An exposed β-strand edge poses a chemical problem: its backbone offers hydrogen bonds to almost any partner strand, so recognition also depends on matching the side chains around it. The target here was a DUF4442 domain-containing protein from Actinomycetes, and the binder was an 88-residue minibinder.

Target sequence: MTAGTADTTGTAEAQRTSMPRAPRSLDTTASGAIFTIWQKLQKVPFGNWLFTRAVCFKAPYFRTVHPQIHELRPGYCRVSAPNRRGVRNHLGTYHAIASCNMAEIAAGMMTEATVPATHRWIPVGMTVEYKAKATTGVTSIARLDALPEFGDDPMELLVPVDVLDTDGQVFVSAEITMRVSRKKAA

Starting binder: MDARSMRLLIRILEAEGLKRVLRHEERREETEEGIRYRFVLEVEDRRGRRRRARVVVPEERLEDFLAALDEPVNYGSVEAMRRFFEAS

Predicted structure:
């Protein structure tokens, strides 16, 4: 493990999480507005599809991988995408950059569902290993072993993501580092 | 190293038979001069040798760098997704 980033304010450190069994709560556990919309759409027929389409309409570059968000909750996100012509390289393999996009979508959505409304987050780093090739559609899973606590000091949240082919093989592994800090009243 | 130097290095590696990217790391840095991105690429050339390229890209050149690095594909980032969920 490398040391924490130099960009911290001297008290924050990388935290992958080791917290246990019970959910942690700050003075608010309320998720931001986007996760609330996801939750409301769980009551609607085809709500996951509608939510994903809304995300793609507001950020058109997400549209190019044609994602579908299947699960979203604190500490977890699962997204799939087809191996369509626009995301294949010249050898028919799922494009390396598209795999990174899938990892980023899952990590960003998971982080949004996990970080409470009292805090903000930004991505500050990513490490990606290209373990194998995939010629199928893919599934990206961002997952924390335990929910972290978010205090007043900035911290780094390490978000592991696996990108799997349809056989369940992890062909891309990523770790995305988020800097999480409390919003200021001013 | 600026983005022009990195594009030249990539083209040299491709001419010498770049086979695939094995791993990459990227880090976003805030400096007195602004936001910069540090990239470390680990690649395999066609002769099986592992080679590394390290480059620092200013924020205003990031899109150009990414476009030069790989085939045309969408490019997403966690920051872009974050902006989507925060922007009105």
């Amino acid at each position: 493990m490398t040391a924490g980033t130099a960009d911290t304010t001297g008290t924050a450190e990388a935290q992958r999480t080791s917290m246990p069994r019970a959910p942690r709560s700050l003075d608010t556990t309320a998720s931001g507005a986007i996760f609330t919309i996801w939750q409301k759409l769980q009551k609607v027929p085809f709500g996951n599809w509608l939510f994903t389409r809304a995300v793609c309409f507001k950020a058109p570059y997400f549209r190019t991988v044609h994602p579908q968000i299947h699960e979203l909750r604190p500490g977890y996100c699962r997204v799939s995408a087809p191996n369509r012509r626009g995301v294949r390289n010249h050898l028919g393999t799922y494009h390396a950059i598209a795999s990174c996009n899938m990892a980023e979508i899952a990590a960003g959505m998971m982080t949004e569902a996990t970080v409470p409304a009292t805090h903000r987050w930004i991505p500050v780093g990513m490490t990606v290993e290209y373990k194998a090739k995939a010629t199928t559609g893919v599934t990206s899973i961002a997952r924390l072993d335990a929910l972290p606590e978010f205090g007043d000091d900035p911290m780094e949240l390490l978000v592991p993501v696996d990108v799997l082919d349809t056989d369940g093989q992890v062909f891309v592994s990523a770790e995305i580092t988020m800097r999480v800090s409390r919003k200021k009243a001013a | 190293m600026d983005a022009r130097s990195m594009r030249l290095l990539i083209r040299i590696l491709e001419a010498e038979g770049l086979k695939r990217v094995l791993r990459h790391e990227e880090r976003r840095e805030e400096t007195e001069e602004g936001i910069r991105y540090r990239f470390v690429l680990e690649v395999e050339d066609r002769r099986g040798r592992r080679r590394r390229a390290r480059v620092v890209v200013p924020e205003e050149r990031l899109e150009d760098f990414l476009a030069a690095l790989d085939e045309p594909v969408n490019y997403g980032s966690v920051e872009a997704m974050r902006r989507f969920f925060e922007a009105s």

At the outset, L22, H24, E26 and R28 in the binder's first strand made backbone hydrogen bonds with target Y130, V128, M126 and V124, respectively. Nothing was measured in a laboratory; every structure and outcome was a computed prediction. Each step mutated the working design, the best sequence up to that point.

## Step 1: N74→T

The N74→T variant was a keeper, predicted to bind the target better. Neither asparagine nor threonine held a steady target contact from this position in the binder's second helix. The pose shifted, but the contacts did not explain the gain.

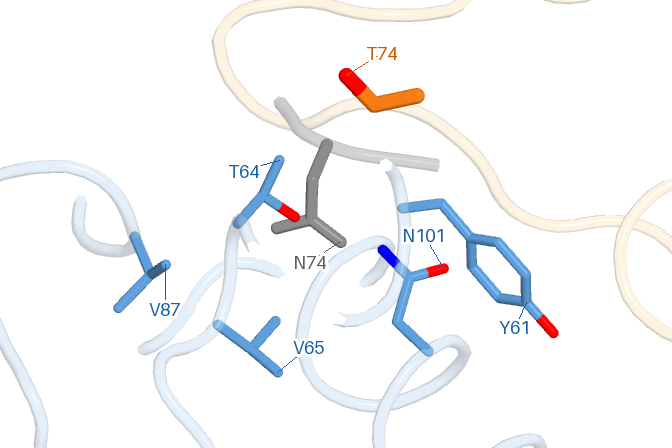
N74→T near target Y61, T64, V65, V87 and N101, with the old side chain gray, the new one orange and target residues blue. Dashes in these pictures mark polar contacts in a single prediction; the description keeps to bonds found in a majority of the models.

## Step 2: R27→E/D70→P

In silico, the R27→E/D70→P variant's affinity fell far below the working design's. Binder R27 had rested against target V124 and formed a salt bridge with target E156; glutamate reversed the charge and lost the bridge. In the second helix, proline gave up D70's glancing contact with target I97 and may have strained the backbone. Either mutation could have been responsible.

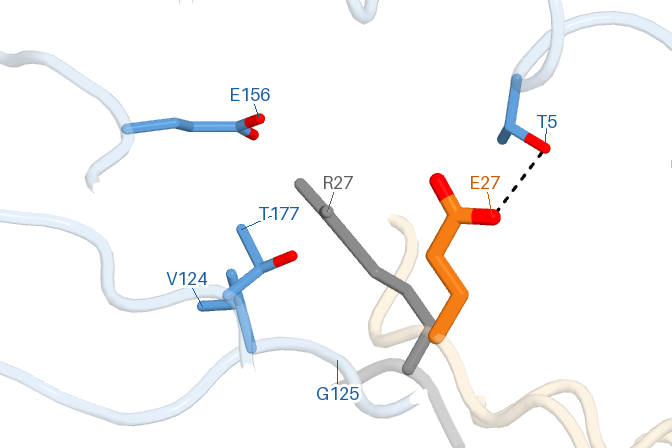
R27→E with target V124, G125, E156 and T177.

## Step 3: L22→F/G76→D

In the modelled complex, L22→F/G76→D was a strongly affinity-reducing change. Binder F22 kept the backbone hydrogen bond to target Y130, and loop position 76 had no steady contact before or after, yet the binder adopted a different pose. Losing a flexible glycine might have altered the loop, but the contacts offered no explanation.

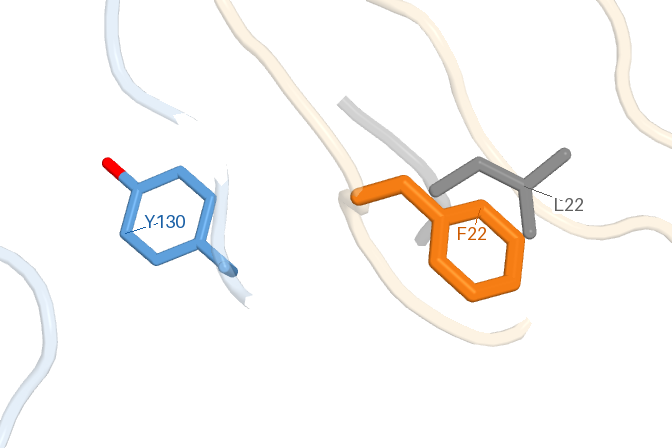
L22→F beside target Y130, with the old binder laid onto the new pose.

## Step 4: V73→M/F84→Q

The V73→M/F84→Q variant was dropped, as it was predicted to bind worse. V73, in the binder's second helix, had nestled against target I97 and A98; the longer methionine found no lasting contact, and the pose changed. Position 84 in the third helix had no steady contact either way, though replacing its aromatic ring could have disturbed the binder's own fold.

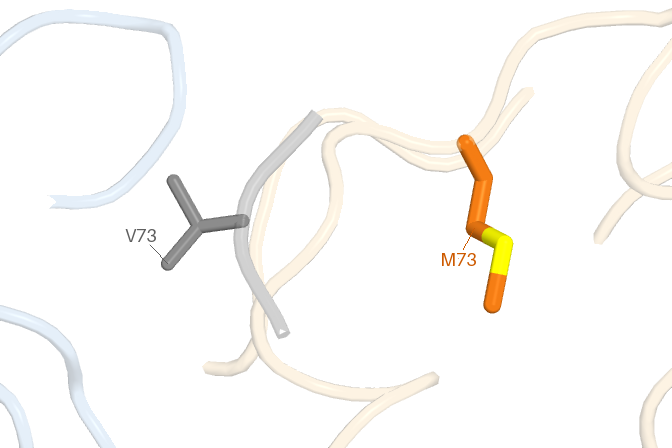
V73→M, with the old binder laid onto the new pose.

## Step 5: E26→R/D45→T

In silico, the E26→R/D45→T variant's affinity improved greatly, and both mutations entered the working design. Binder E26 had placed a negative charge near target E104. Arginine formed a salt bridge there while preserving the contacts with target M126. As the pose shifted, binder R23 met target E129, and binder V73 settled against target A96 and Y130.

Turning repulsion into attraction was the likeliest explanation, since position 45 in the binder's second strand made no steady contact, but neither mutation was tested alone.

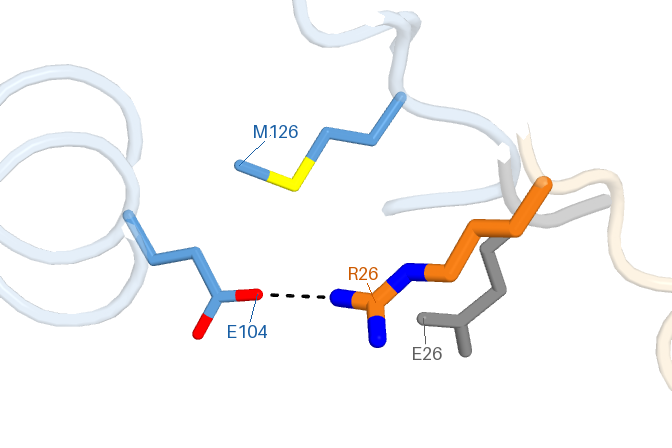
E26→R with target E104 and M126.

## Step 6: V21→F/R27→F

For the bound pair, V21→F/R27→F was predicted to reduce affinity. Binder position 21 leaned on target Y130 with either side chain, whereas F27 lost the salt bridge to target E156 and only grazed V124 and G125. Binder L66 gained contact with target I97, but binder R23 and T74 lost links to target E129 and A96. As in step 2, removing the positive charge plausibly contributed.

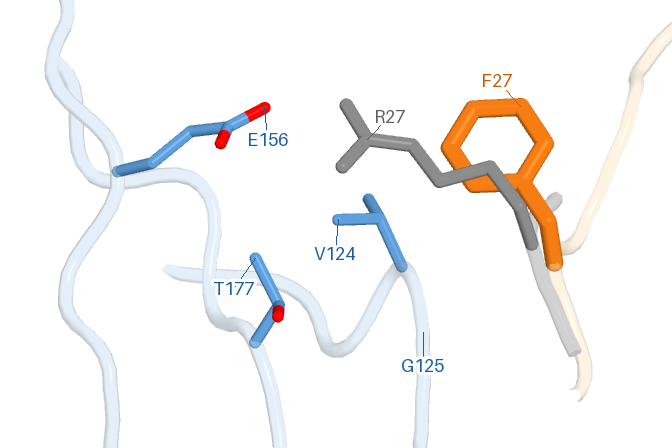
R27→F with target V124, G125, E156 and T177.

## Step 7: L22→S/T74→L

The L22→S/T74→L variant was discarded, with far worse predicted binding and no reliable placement on the target. In the working design, T74 by now touched target N89 and made hydrogen bonds with target A96 and K133. Leucine lacks threonine's hydroxyl, and serine at binder position 22 may have supported the strand less well, but their effects could not be separated.

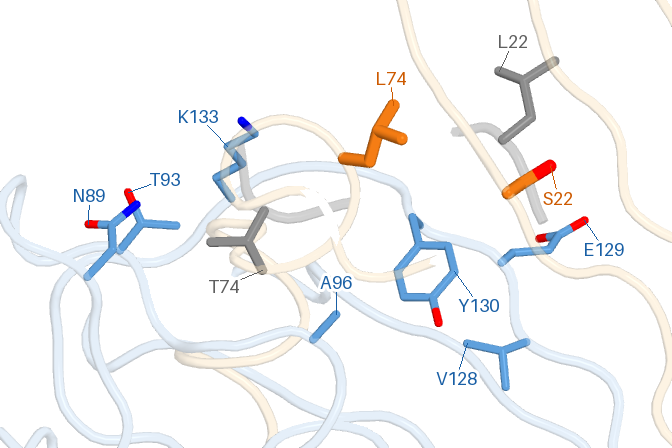
T74→L and L22→S laid onto the earlier pose, near target N89, A96, Y130 and K133.

## Step 8: L22→V/H24→F

The L22→V/H24→F variant's computed affinity declined relative to the working design. Both binder positions retained their backbone pairing. F24 still lay against target V128 and Y130 and also reached C100, but it lost histidine's hydrogen bond to Y130. That polar contact may have mattered more than added hydrophobic surface, although V22 could have shared the blame.

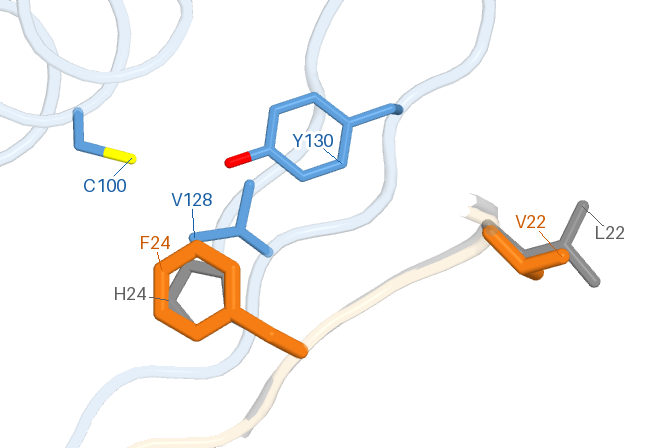
H24→F and L22→V with target C100, V128 and Y130.

## Step 9: T74→Y

In the modelled complex, T74→Y was an affinity-reducing mutation. Tyrosine spread along target T93 through A96, hydrogen bonding to the backbone of Y94, H95 and A96, but gave up threonine's contacts with target N89 and K133. A broader footprint did not help, which suggested that a compact residue fitted these loops better.

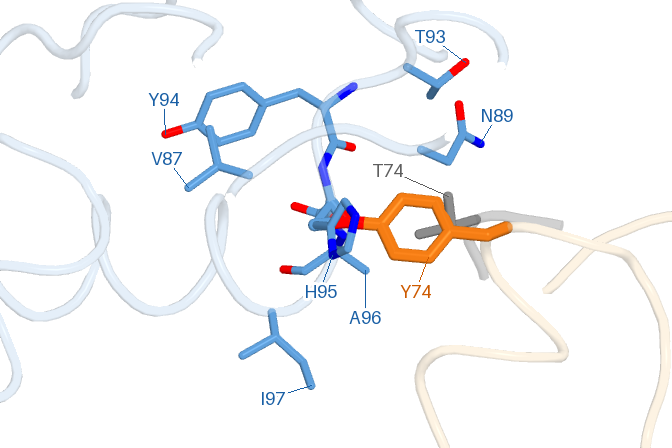
T74→Y with target N89, T93, Y94, H95 and A96.

## Step 10: R27→P/D70→T

The R27→P/D70→T variant was dropped: it was predicted to bind far worse, and its placement was uncertain. Binder D70 had hydrogen bonded to target H95 and the backbone of A96 and I97, a role that neutral threonine might fill poorly. Proline removed the binder's partner for target E156 and probably distorted the paired strand.

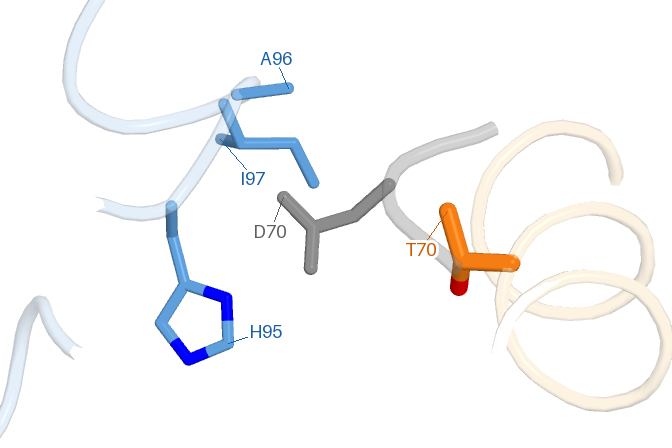
D70→T laid onto the earlier pose, beside target H95, A96 and I97.

## Step 11: R23→A/D70→G

In silico, the R23→A/D70→G variant's affinity declined sharply, and no trustworthy pose emerged. Alanine trimmed away the binder side chain that had touched target E129. Glycine removed the carboxylate facing target H95, A96 and I97, and it also tends to loosen helices. Losing that hydrogen bond network was a plausible cause, though not an isolated one.

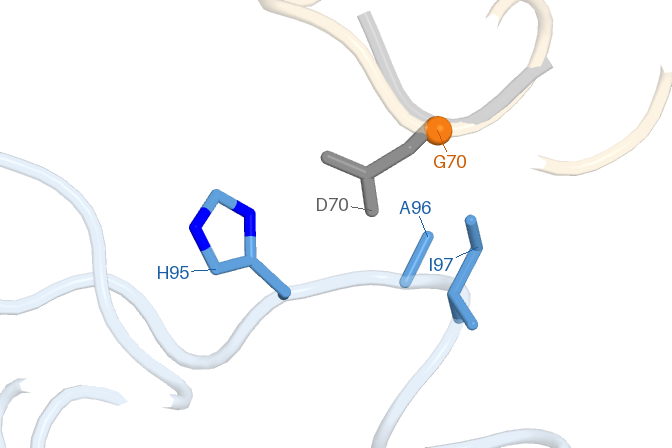
D70→G laid onto the earlier pose, beside target H95, A96 and I97.

## Step 12: P72→L/V73→I

The P72→L/V73→I variant was a keeper, expected to bind better, and became the working design. Binder I73 met target A96 and Y130 as valine had, perhaps filling the space more snugly with its extra carbon. Binder position 72 made no steady contact before or after, but replacing proline may have steadied the second helix. Either or both could have helped.

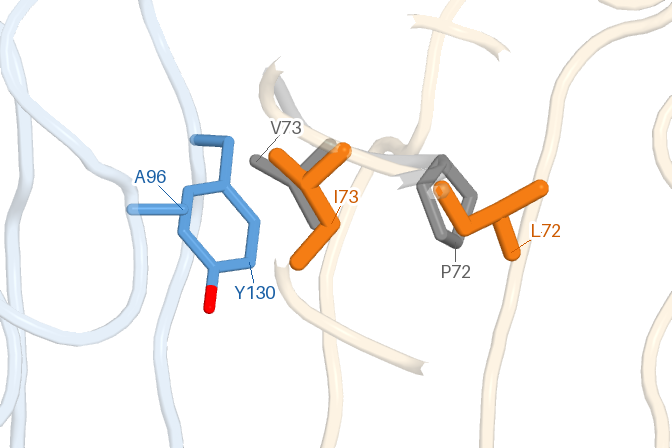
V73→I and P72→L with target A96 and Y130.

## Step 13: L22→I

The L22→I variant's computed affinity was on par with the working design's, so leucine stayed. Both residues bonded to target Y130 through the backbone, an interaction that a swap between similar side chains would be expected to preserve.

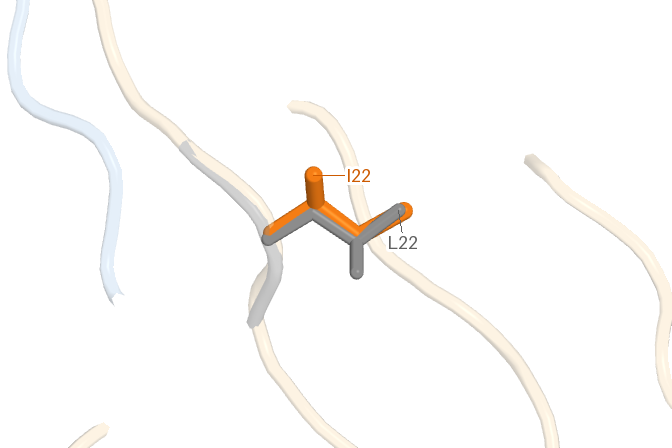
L22→I in the binder.

## Step 14: R23→Y

For the bound pair, R23→Y was predicted to be affinity-neutral and was not carried forward. Arginine had lain against target E129, whereas tyrosine only brushed target V128, E129 and Y130. The arginine contact therefore seemed dispensable, which pointed toward D70→G as the more damaging mutation in step 11.

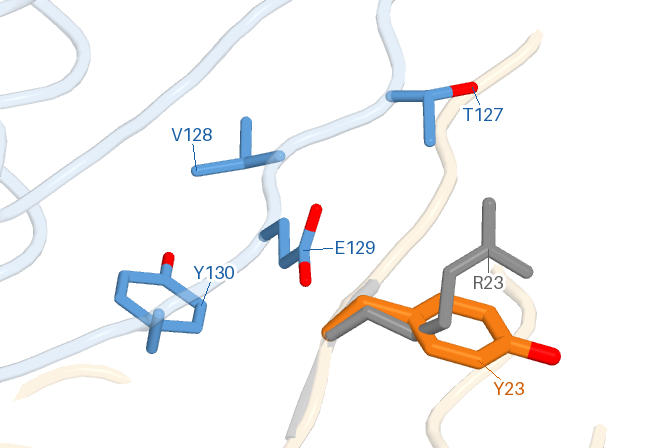
R23→Y with target T127, V128, E129 and Y130.

## Step 15: L22→R/T74→N

The L22→R/T74→N variant was set aside, with weaker predicted binding. Binder R22 preserved the backbone pairing. N74 kept the hydrogen bonds that T74 now made with target N89 and A96, but lost its close fit against N89 and T93. Binder D70 and Y75 also lost contacts with target H95, while binder R20 gained a hydrogen bond to target Y130. Together with step 1, this suggested that threonine suited the site better than asparagine.

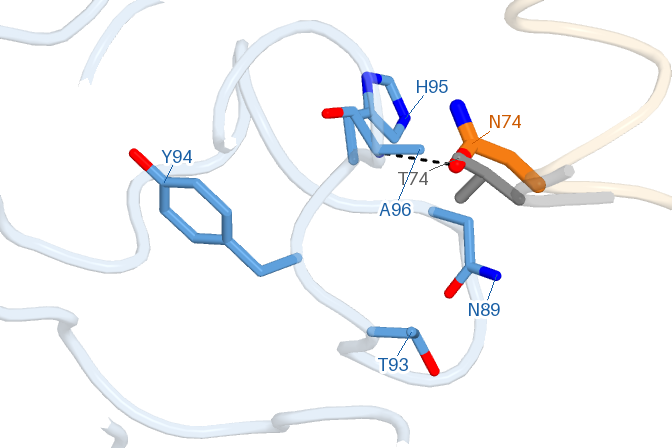
T74→N with target N89, T93, Y94, H95 and A96.

## Step 16: R23→I/I73→F

In silico, the R23→I/I73→F variant's affinity fell steeply, leaving no dependable pose. Phenylalanine may have been too bulky for the space that binder I73 occupied against target A96 and Y130. Binder position 23 had tolerated tyrosine, but that did not rule out harm from isoleucine.

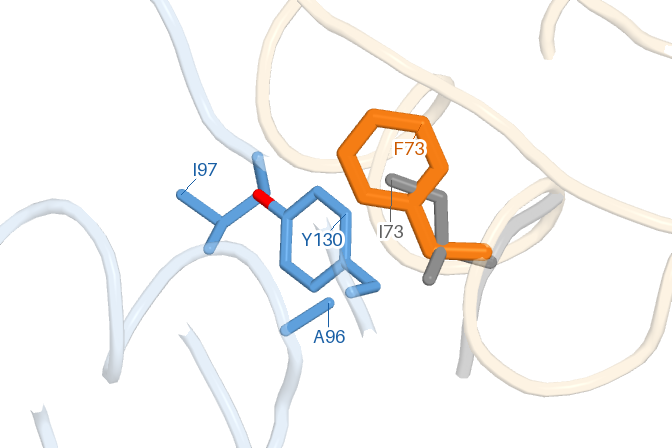
I73→F laid onto the earlier pose, near target A96, I97 and Y130.

## The resulting design

The best design came from step 12 and carried E26→R/D45→T/P72→L/V73→I/N74→T. Its interface was confidently modelled, and it was predicted to bind far better than the starting binder.

Final binder: MDARSMRLLIRILEAEGLKRVLRHERRREETEEGIRYRFVLEVETRRGRRRRARVVVPEERLEDFLAALDELITYGSVEAMRRFFEAS

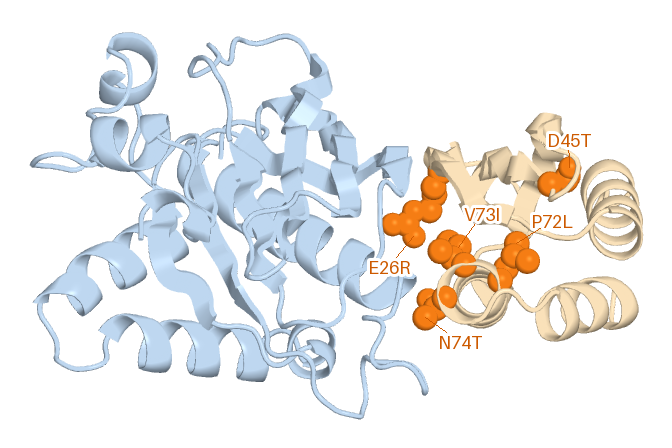
The whole final complex, with the target pale blue, the binder pale orange and side chains that differ from the start as orange spheres.

The predictions favored a binder strand, residues 21 to 28, paired along target V124 to Y130, with arginines at 26 and 27 facing target E104 and E156. Histidine at binder position 24 supplied both a ring to pack against target Y130 and a hydrogen bond to it. Binder positions 22 and 23 each tolerated a substitution without gain.

In the binder's second helix, the predictions favored aspartate at 70 for hydrogen bonds to target H95 through I97, a branched aliphatic residue at 73 against target A96 and Y130, and compact threonine at 74, with Y75 resting on target N89, H90 and H95. They argued against acidic residues at binder positions 26 and 27, replacing R27 or D70, and long or aromatic side chains at 73 and 74, although most of these warnings rested on paired mutations.